# Substitutions in a nanobody modelled against a MIP18 family-like domain-containing protein

The starting design was a 125-residue nanobody (VHH) that sat against a MIP18 family-like domain-containing protein mainly through CDR3 and CDR1. All structures were computed rather than measured, so every effect on binding described here is a prediction.

Target sequence: MAEEIQLIDALKQVIDPELMVNIVDLGLVYDIAQEEEGVVQVQMTLTSPACPAGPQIISQAKMALEGVEDVNEAKIELVMSPPWSPERMTDDARDQLGIF

Starting design: DVQLVESGGGLVQPGGSLRLSCAASGRTSSILGMGWFRQAPGKAREFVVAINYPGSIDDAVSLEGRFTISRDNAKNTVYLQINSLRPEDTAVYYCASRNLYLRNSVSLPERYDYWGQGTLVTVSS

Computed backbone of the complex, before any changes:
Amino acid sequence: MAEEIQLIDALKQVIDPELMVNIVDLGLVYDIAQEEEGVVQVQMTLTSPACPAGPQIISQAKMALEGVEDVNEAKIELVMSPPWSPERMTDDARDQLGIF
Amino acid sequence: DVQLVESGGGLVQPGGSLRLSCAASGRTSSILGMGWFRQAPGKAREFVVAINYPGSIDDAVSLEGRFTISRDNAKNTVYLQINSLRPEDTAVYYCASRNLYLRNSVSLPERYDYWGQGTLVTVSS
């Protein structure tokens, strides 16, 4: 199985093109699970339901995870509950965006 | 920033029951899971129970059946019910929260982002 830090670091490579902040620091990643046979499942959301970058973000997250050693397949599930909130951003992301 | 405050600890008799509370404040919308840990004198911090809610369905994991976790979403509070108390349950009980659910590591203290100050439970004969 891959180390959790490798999975998180891979997901940090995925940038939301609207905000130019990675999806982990934006708080878009809700759940990461490793299953048998090198399968990684991720539940994530978007900053809004109508985000036009959604398909690109999902595709990039899948590719980033599948580039990690011991990961054979990544399955990204988009979830809308609980809804995303700015409270979910890390302090680094909030500083980068100028949000208090 | 999430702040966690435990309450409900105290002195109880063996065989009794106790309910601990953990109230969360601050950026509570960021919380995707909460857990209870305990630390007896001279021992390492030990996982007791957790509840995780990345979707609409709560997913609870417990060390053993005497410990039950529940939550009240309207009040950002989780509860630990401890039944059939034994002297070995004497410990400081800590509430912890996590903003990312790492399903394979729910029992690991280092995977929790915020911690309360703890509440003492003493079980005496």

Numbering is sequential along each chain and follows no antibody scheme. In CDR3, binder Y101 and R103 formed backbone hydrogen bonds with the target strand spanning Y30 to I32, while binder L100 and L102 lay against that strand and the helix bearing target E4 and I8. Binder R103 and R111 formed salt bridges with target D31 and E4, respectively. CDR1 met the helical target residues E87, R88, D91 and R94, and binder L32 rested on target Y30, P82 and R88.

Each mutant was compared with the reference, meaning the best design up to that point, initially the starting design.

## Y101->K

Relative to the reference, Y101->K was predicted to bind far worse. The tyrosine had rested against target D31 and made backbone hydrogen bonds to target Y30 and I32. The mutant could not be placed reliably, and the old contacts did not explain why, since lysine can form the same backbone bonds.

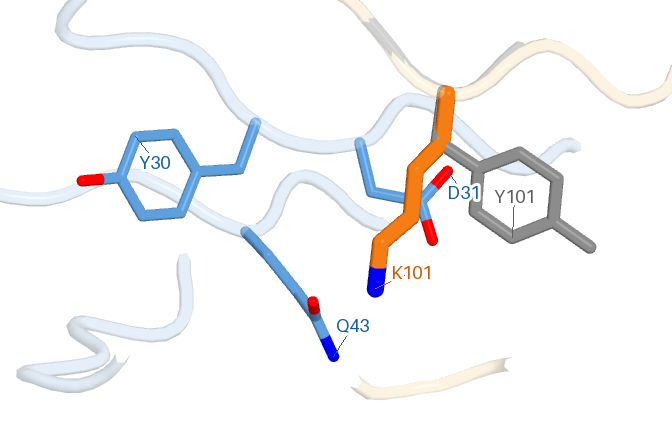
Y101->K near target Y30, D31 and Q43, with the old side chain in gray, the new one in orange and target residues in blue. Dashes in these pictures mark polar contacts in a single prediction; the text counts only contacts that most of the models share.

## R103->Y

Following R103->Y, predicted binding was greatly reduced. The arginine had formed a salt bridge with target D31, touched A33 and paired with the backbone of I32. No dependable complex emerged with tyrosine, plausibly because a neutral ring could not replace the charge pairing.

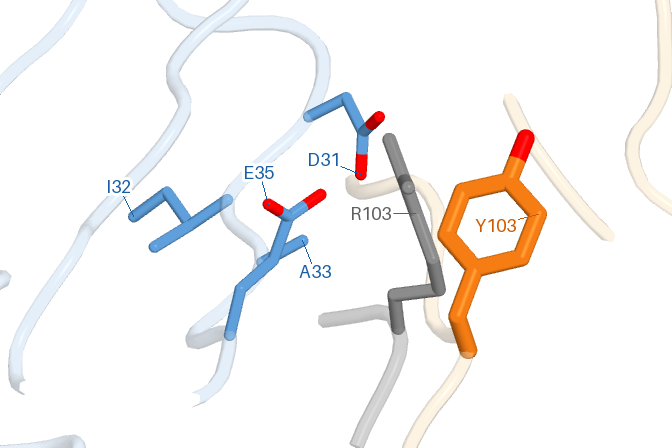
R103->Y laid onto the earlier design's pose, with target D31, I32, A33 and E35.

## S105->I

The S105->I mutant was classified as strongly affinity-reducing in the model. The serine had hydrogen-bonded to target E4, whereas the mutant's position on the target was uncertain. Isoleucine has no hydroxyl and probably put unwelcome bulk beside the carboxylate.

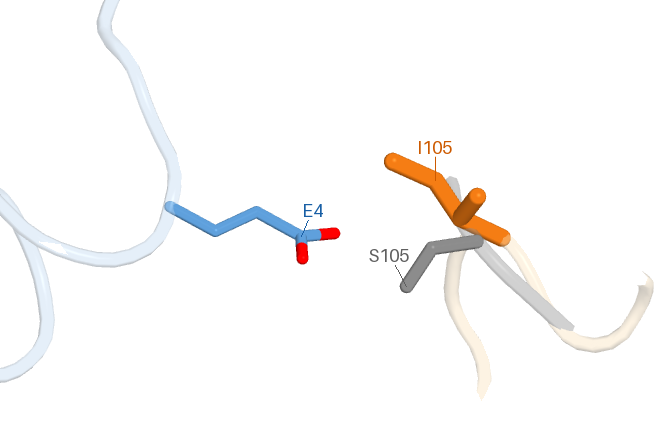
S105->I superposed on the earlier design's pose, beside target E4.

## N104->Y

N104->Y was flagged as far looser than the reference in predicted binding. The asparagine had lain against target Q34 and hydrogen-bonded to its backbone. With tyrosine the binding mode was unresolved, suggesting that a large ring could not reproduce this short-range polar contact.

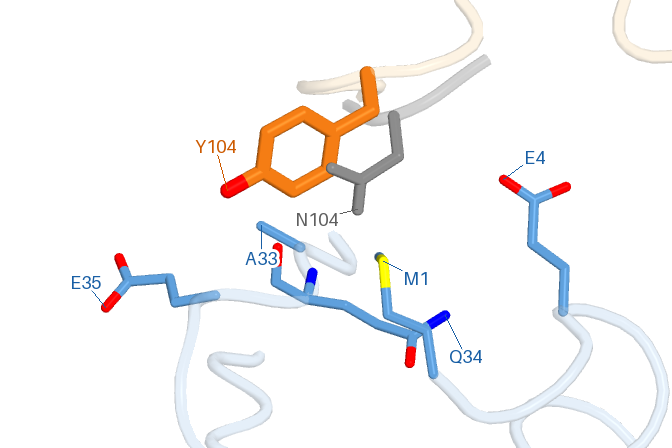
N104->Y laid onto the earlier design's pose, with target M1, E4, A33, Q34 and E35.

## N104->I

In the presence of N104->I, modelled binding appeared greatly diminished, and no reliable arrangement was found. Isoleucine is nearer to asparagine in size, but its side chain cannot hydrogen-bond to the backbone of target Q34. Bulk alone therefore seemed an unlikely explanation for the sensitivity of this position.

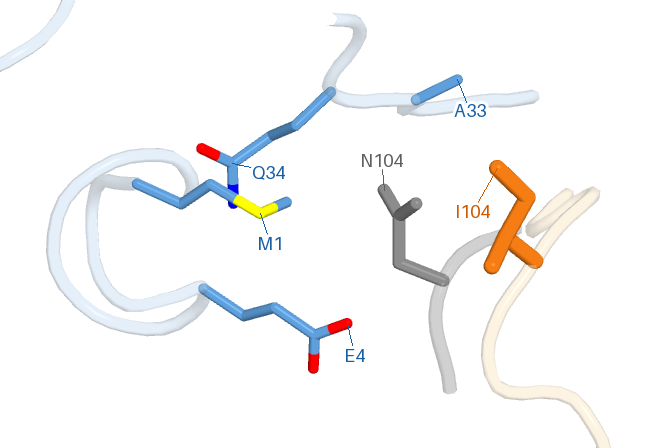
N104->I overlaid on the earlier design's pose, with target M1, E4, A33 and Q34.

## S105->H

S105->H was a large predicted regression from the reference. The complex was too uncertain to show whether anything replaced the serine's hydrogen bond to target E4. Because polar histidine fared badly, as nonpolar isoleucine had, the site probably depended on the small size or geometry of serine.

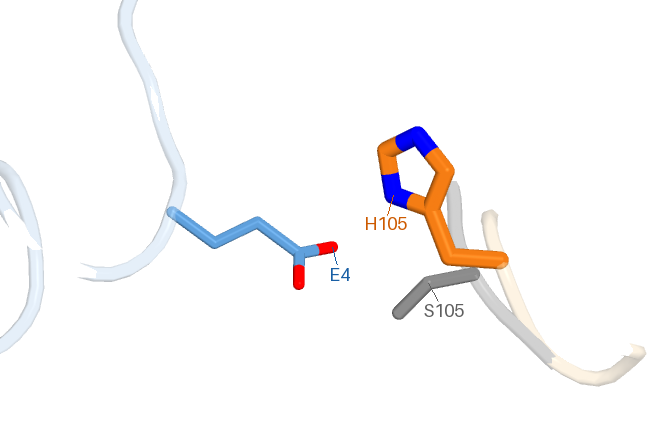
S105->H laid onto the earlier design's pose, beside target E4.

## R27->F

Compared with the reference, R27->F was predicted to bind about equally well and was not retained. This CDR1 arginine had touched target E87 and R94 and formed a salt bridge with D91, while phenylalanine kept only the E87 contact. Elsewhere, binder Y53 gained contact with target P82, and binder S29 lost its packing and backbone hydrogen bond with target E87. Relief of the repulsion between binder R27 and target R94 may have helped offset the losses.

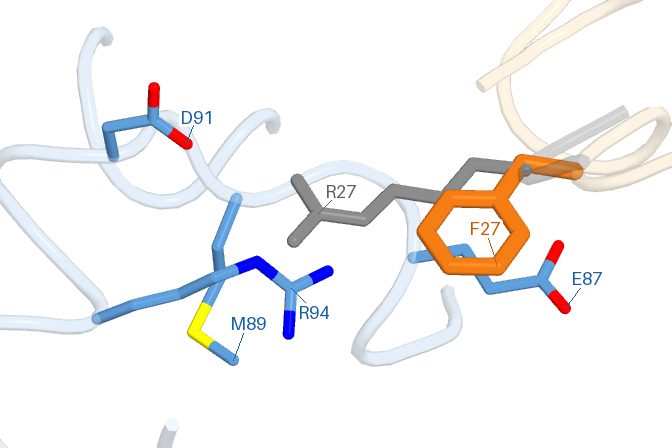
R27->F with target E87, M89, D91 and R94.

## S30->Y

After S30->Y, computed binding was reduced. The CDR1 serine had sat against target R88 and hydrogen-bonded to it through the binder backbone. The mutant had no well-defined placement, perhaps because a ring was hard to accommodate where the backbone approached the target so closely.

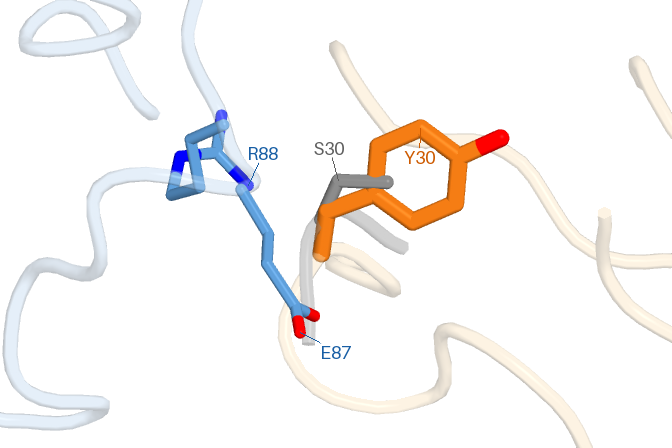
S30->Y beside target E87 and R88.

## L102->K

The predictions classed L102->K as strongly affinity-reducing. The leucine had nestled against target E4 and I32, and the lysine mutant yielded no trustworthy complex. Although E4 offered an opposite charge, the site likely needed a hydrophobic side chain to cover I32.

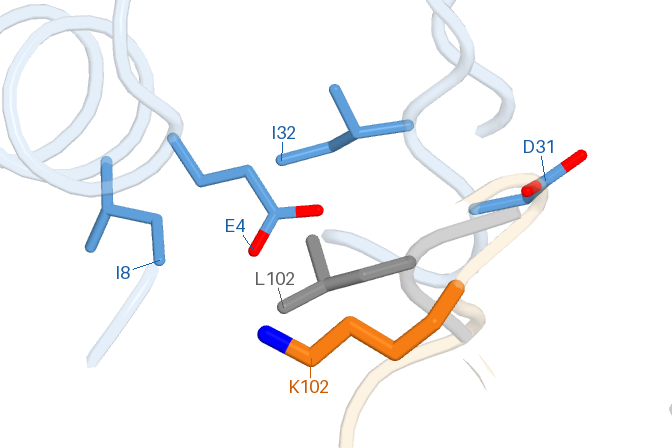
L102->K superposed on the earlier design's pose, with target E4, I8, D31 and I32.

## G55->K

G55->K registered as much looser than the reference in the model. This CDR2 glycine had only grazed target S81 and P82, so lost contacts did not account for the mutant's uncertain placement. Lysine may have crowded the target loop or disturbed a backbone conformation suited to glycine.

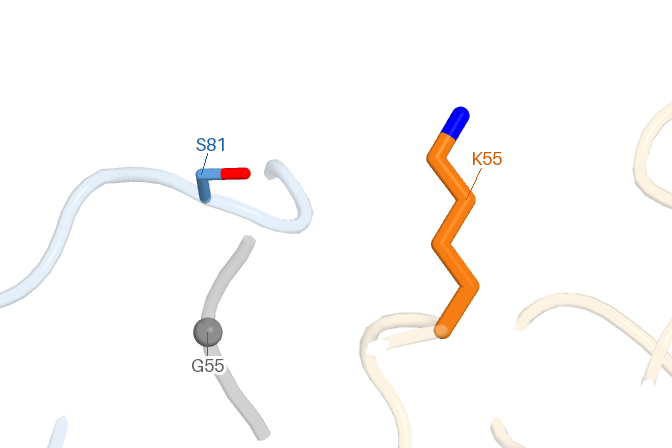
G55->K laid onto the earlier design's pose, near target S81.

## L102->F

With L102->F present, predicted binding appeared enhanced, and this mutant became the reference. Phenylalanine kept the leucine's contacts with target E4 and I32 and also reached I8. The larger hydrophobic side chain probably filled the space between helix and strand more completely, a reading consistent with the poor result for lysine.

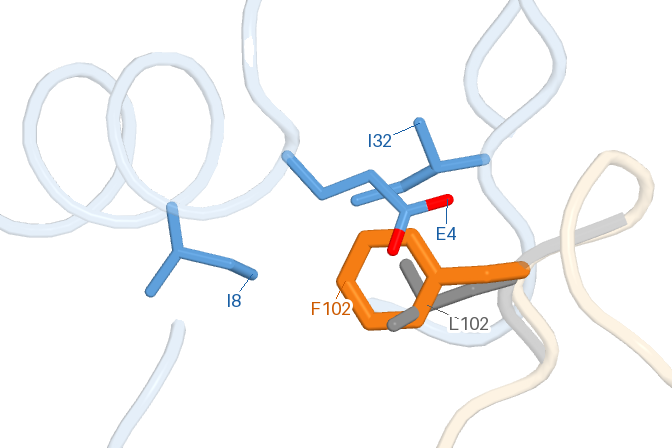
L102->F with target E4, I8 and I32.

## P54->W

P54->W amounted to essentially no predicted change from the reference and was not kept. In the reference, this CDR2 proline touched target P82. Tryptophan preserved that contact, added target Y30 and D31, and hydrogen-bonded to the backbone of S81, while binder S29 lost its packing against target E87. The broader contact brought no net benefit, for reasons the structure left unclear.

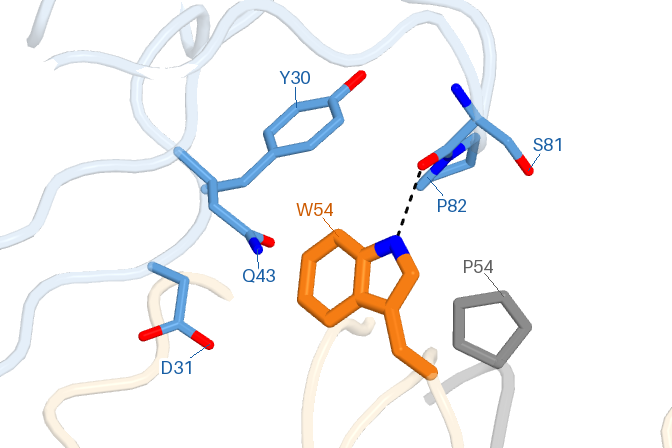
P54->W with the old binder laid onto the new pose, showing target Y30, D31, Q43, S81 and P82.

## N104->T

Relative to the reference, N104->T was expected to bind far worse. The asparagine's packing and hydrogen bond at target Q34 gave way to an ill-defined complex. Threonine is small and polar, yet it joined tyrosine and isoleucine as a poor replacement, suggesting that the reach and geometry of the amide mattered.

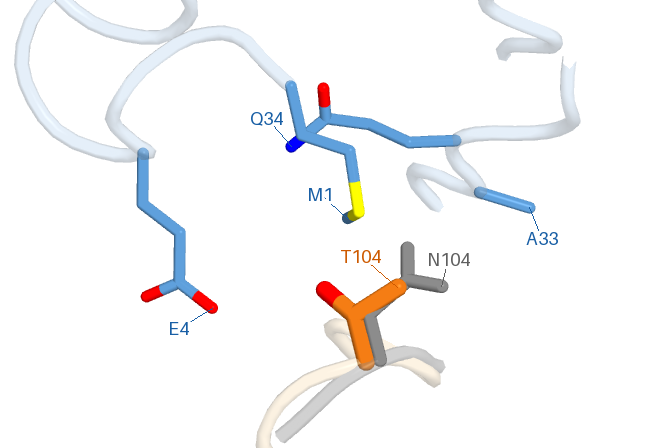
N104->T with target M1, E4, A33 and Q34.

## Y101->K on the L102->F background

Following Y101->K on this background, predicted binding was enhanced, and Y101->K + L102->F became the reference. Like tyrosine, lysine made backbone hydrogen bonds with target Y30 and I32 and lay against D31. Binder R111 also gained packing against target E4.

A positive charge near target D31 may have helped, although no salt bridge from the lysine was seen. The same substitution had been strongly unfavorable in the starting design, which differed only at position 102. One interpretation is that binder F102 anchored the loop well enough for its neighbor to change.

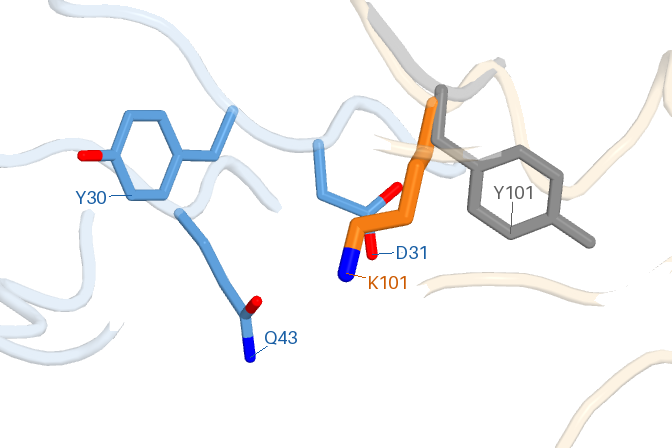
Y101->K near target Y30, D31 and Q43.

## S30->G

S30->G was classified as roughly neutral for predicted affinity, and the serine stayed. Glycine kept the backbone hydrogen bond to target R88 but no longer packed against it. Together with the tyrosine result, this suggested that the backbone bond was the useful feature and that a small residue sufficed.

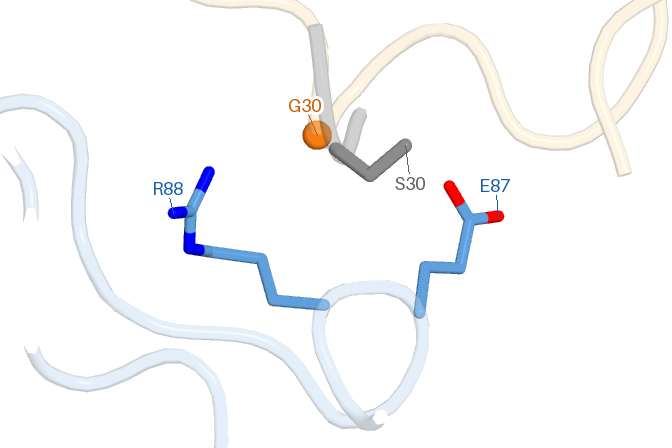
S30->G beside target E87 and R88.

## R98->Y

R98->Y was flagged as far tighter in predicted binding and became the reference. Neither arginine nor tyrosine at this CDR3 position made a persistent contact with the target. Binder Y53 gained contact with target P82, and binder R111 lost its packing against target E4 while keeping the salt bridge. These shifts did not explain so large a gain, which may have arisen indirectly through the shape or stability of CDR3.

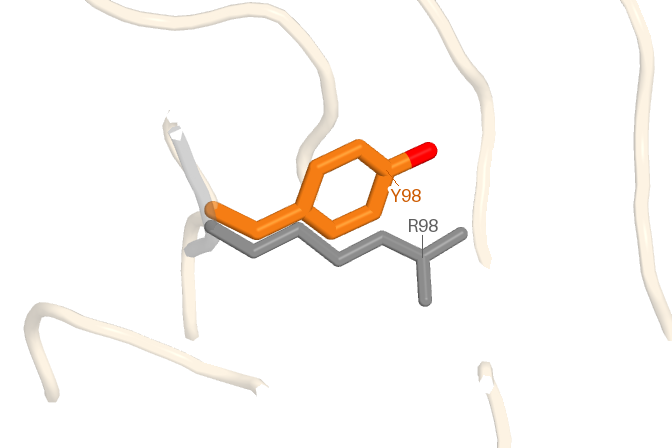
R98->Y, with no target residue close enough to be drawn.

## R98->Y + Y101->K + L102->F

The best design overall carried R98->Y + Y101->K + L102->F. It was predicted to bind far better than the starting design, and its interface was modelled with confidence.

Final design: DVQLVESGGGLVQPGGSLRLSCAASGRTSSILGMGWFRQAPGKAREFVVAINYPGSIDDAVSLEGRFTISRDNAKNTVYLQINSLRPEDTAVYYCASYNLKFRNSVSLPERYDYWGQGTLVTVSS

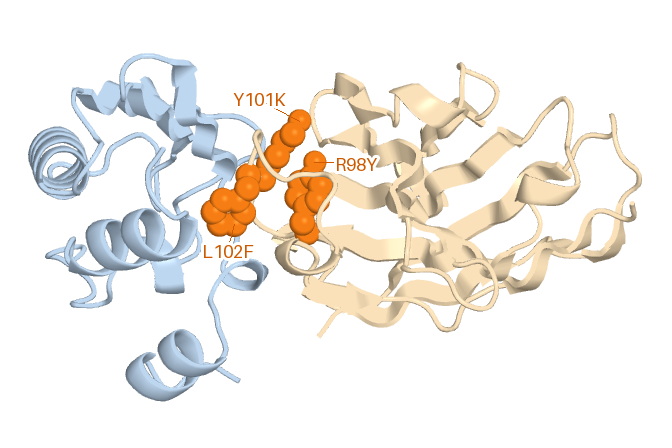
The whole final complex, with the target in pale blue, the binder in pale orange and the side chains of R98->Y + Y101->K + L102->F as orange spheres.

## What the predictions favored

The predictions favored a CDR3 that paired its backbone, at positions 101 and 103, with the target strand at Y30 and I32. Hydrophobic side chains accompanied this pairing: leucine at binder position 100, which was never varied, and preferably phenylalanine at 102, reaching target I8 and I32. The favored polar contacts were binder R103 with target D31, binder N104 with the backbone of target Q34, and binder S105 with target E4, where the unvaried binder R111 also formed a salt bridge. Lysine at 101 helped only once F102 was present, and tyrosine at 98 helped greatly without steadily touching the target.

CDR1 held the target patch around E87 and R88, where the predictions favored a small residue at binder position 30. Aromatic residues at binder positions 27 and 54 were tolerated without benefit. The changes to avoid, by these predictions, were lysine at 102 or in place of G55, tyrosine at 30 or 103, loss of the amide at 104, and larger side chains at 105.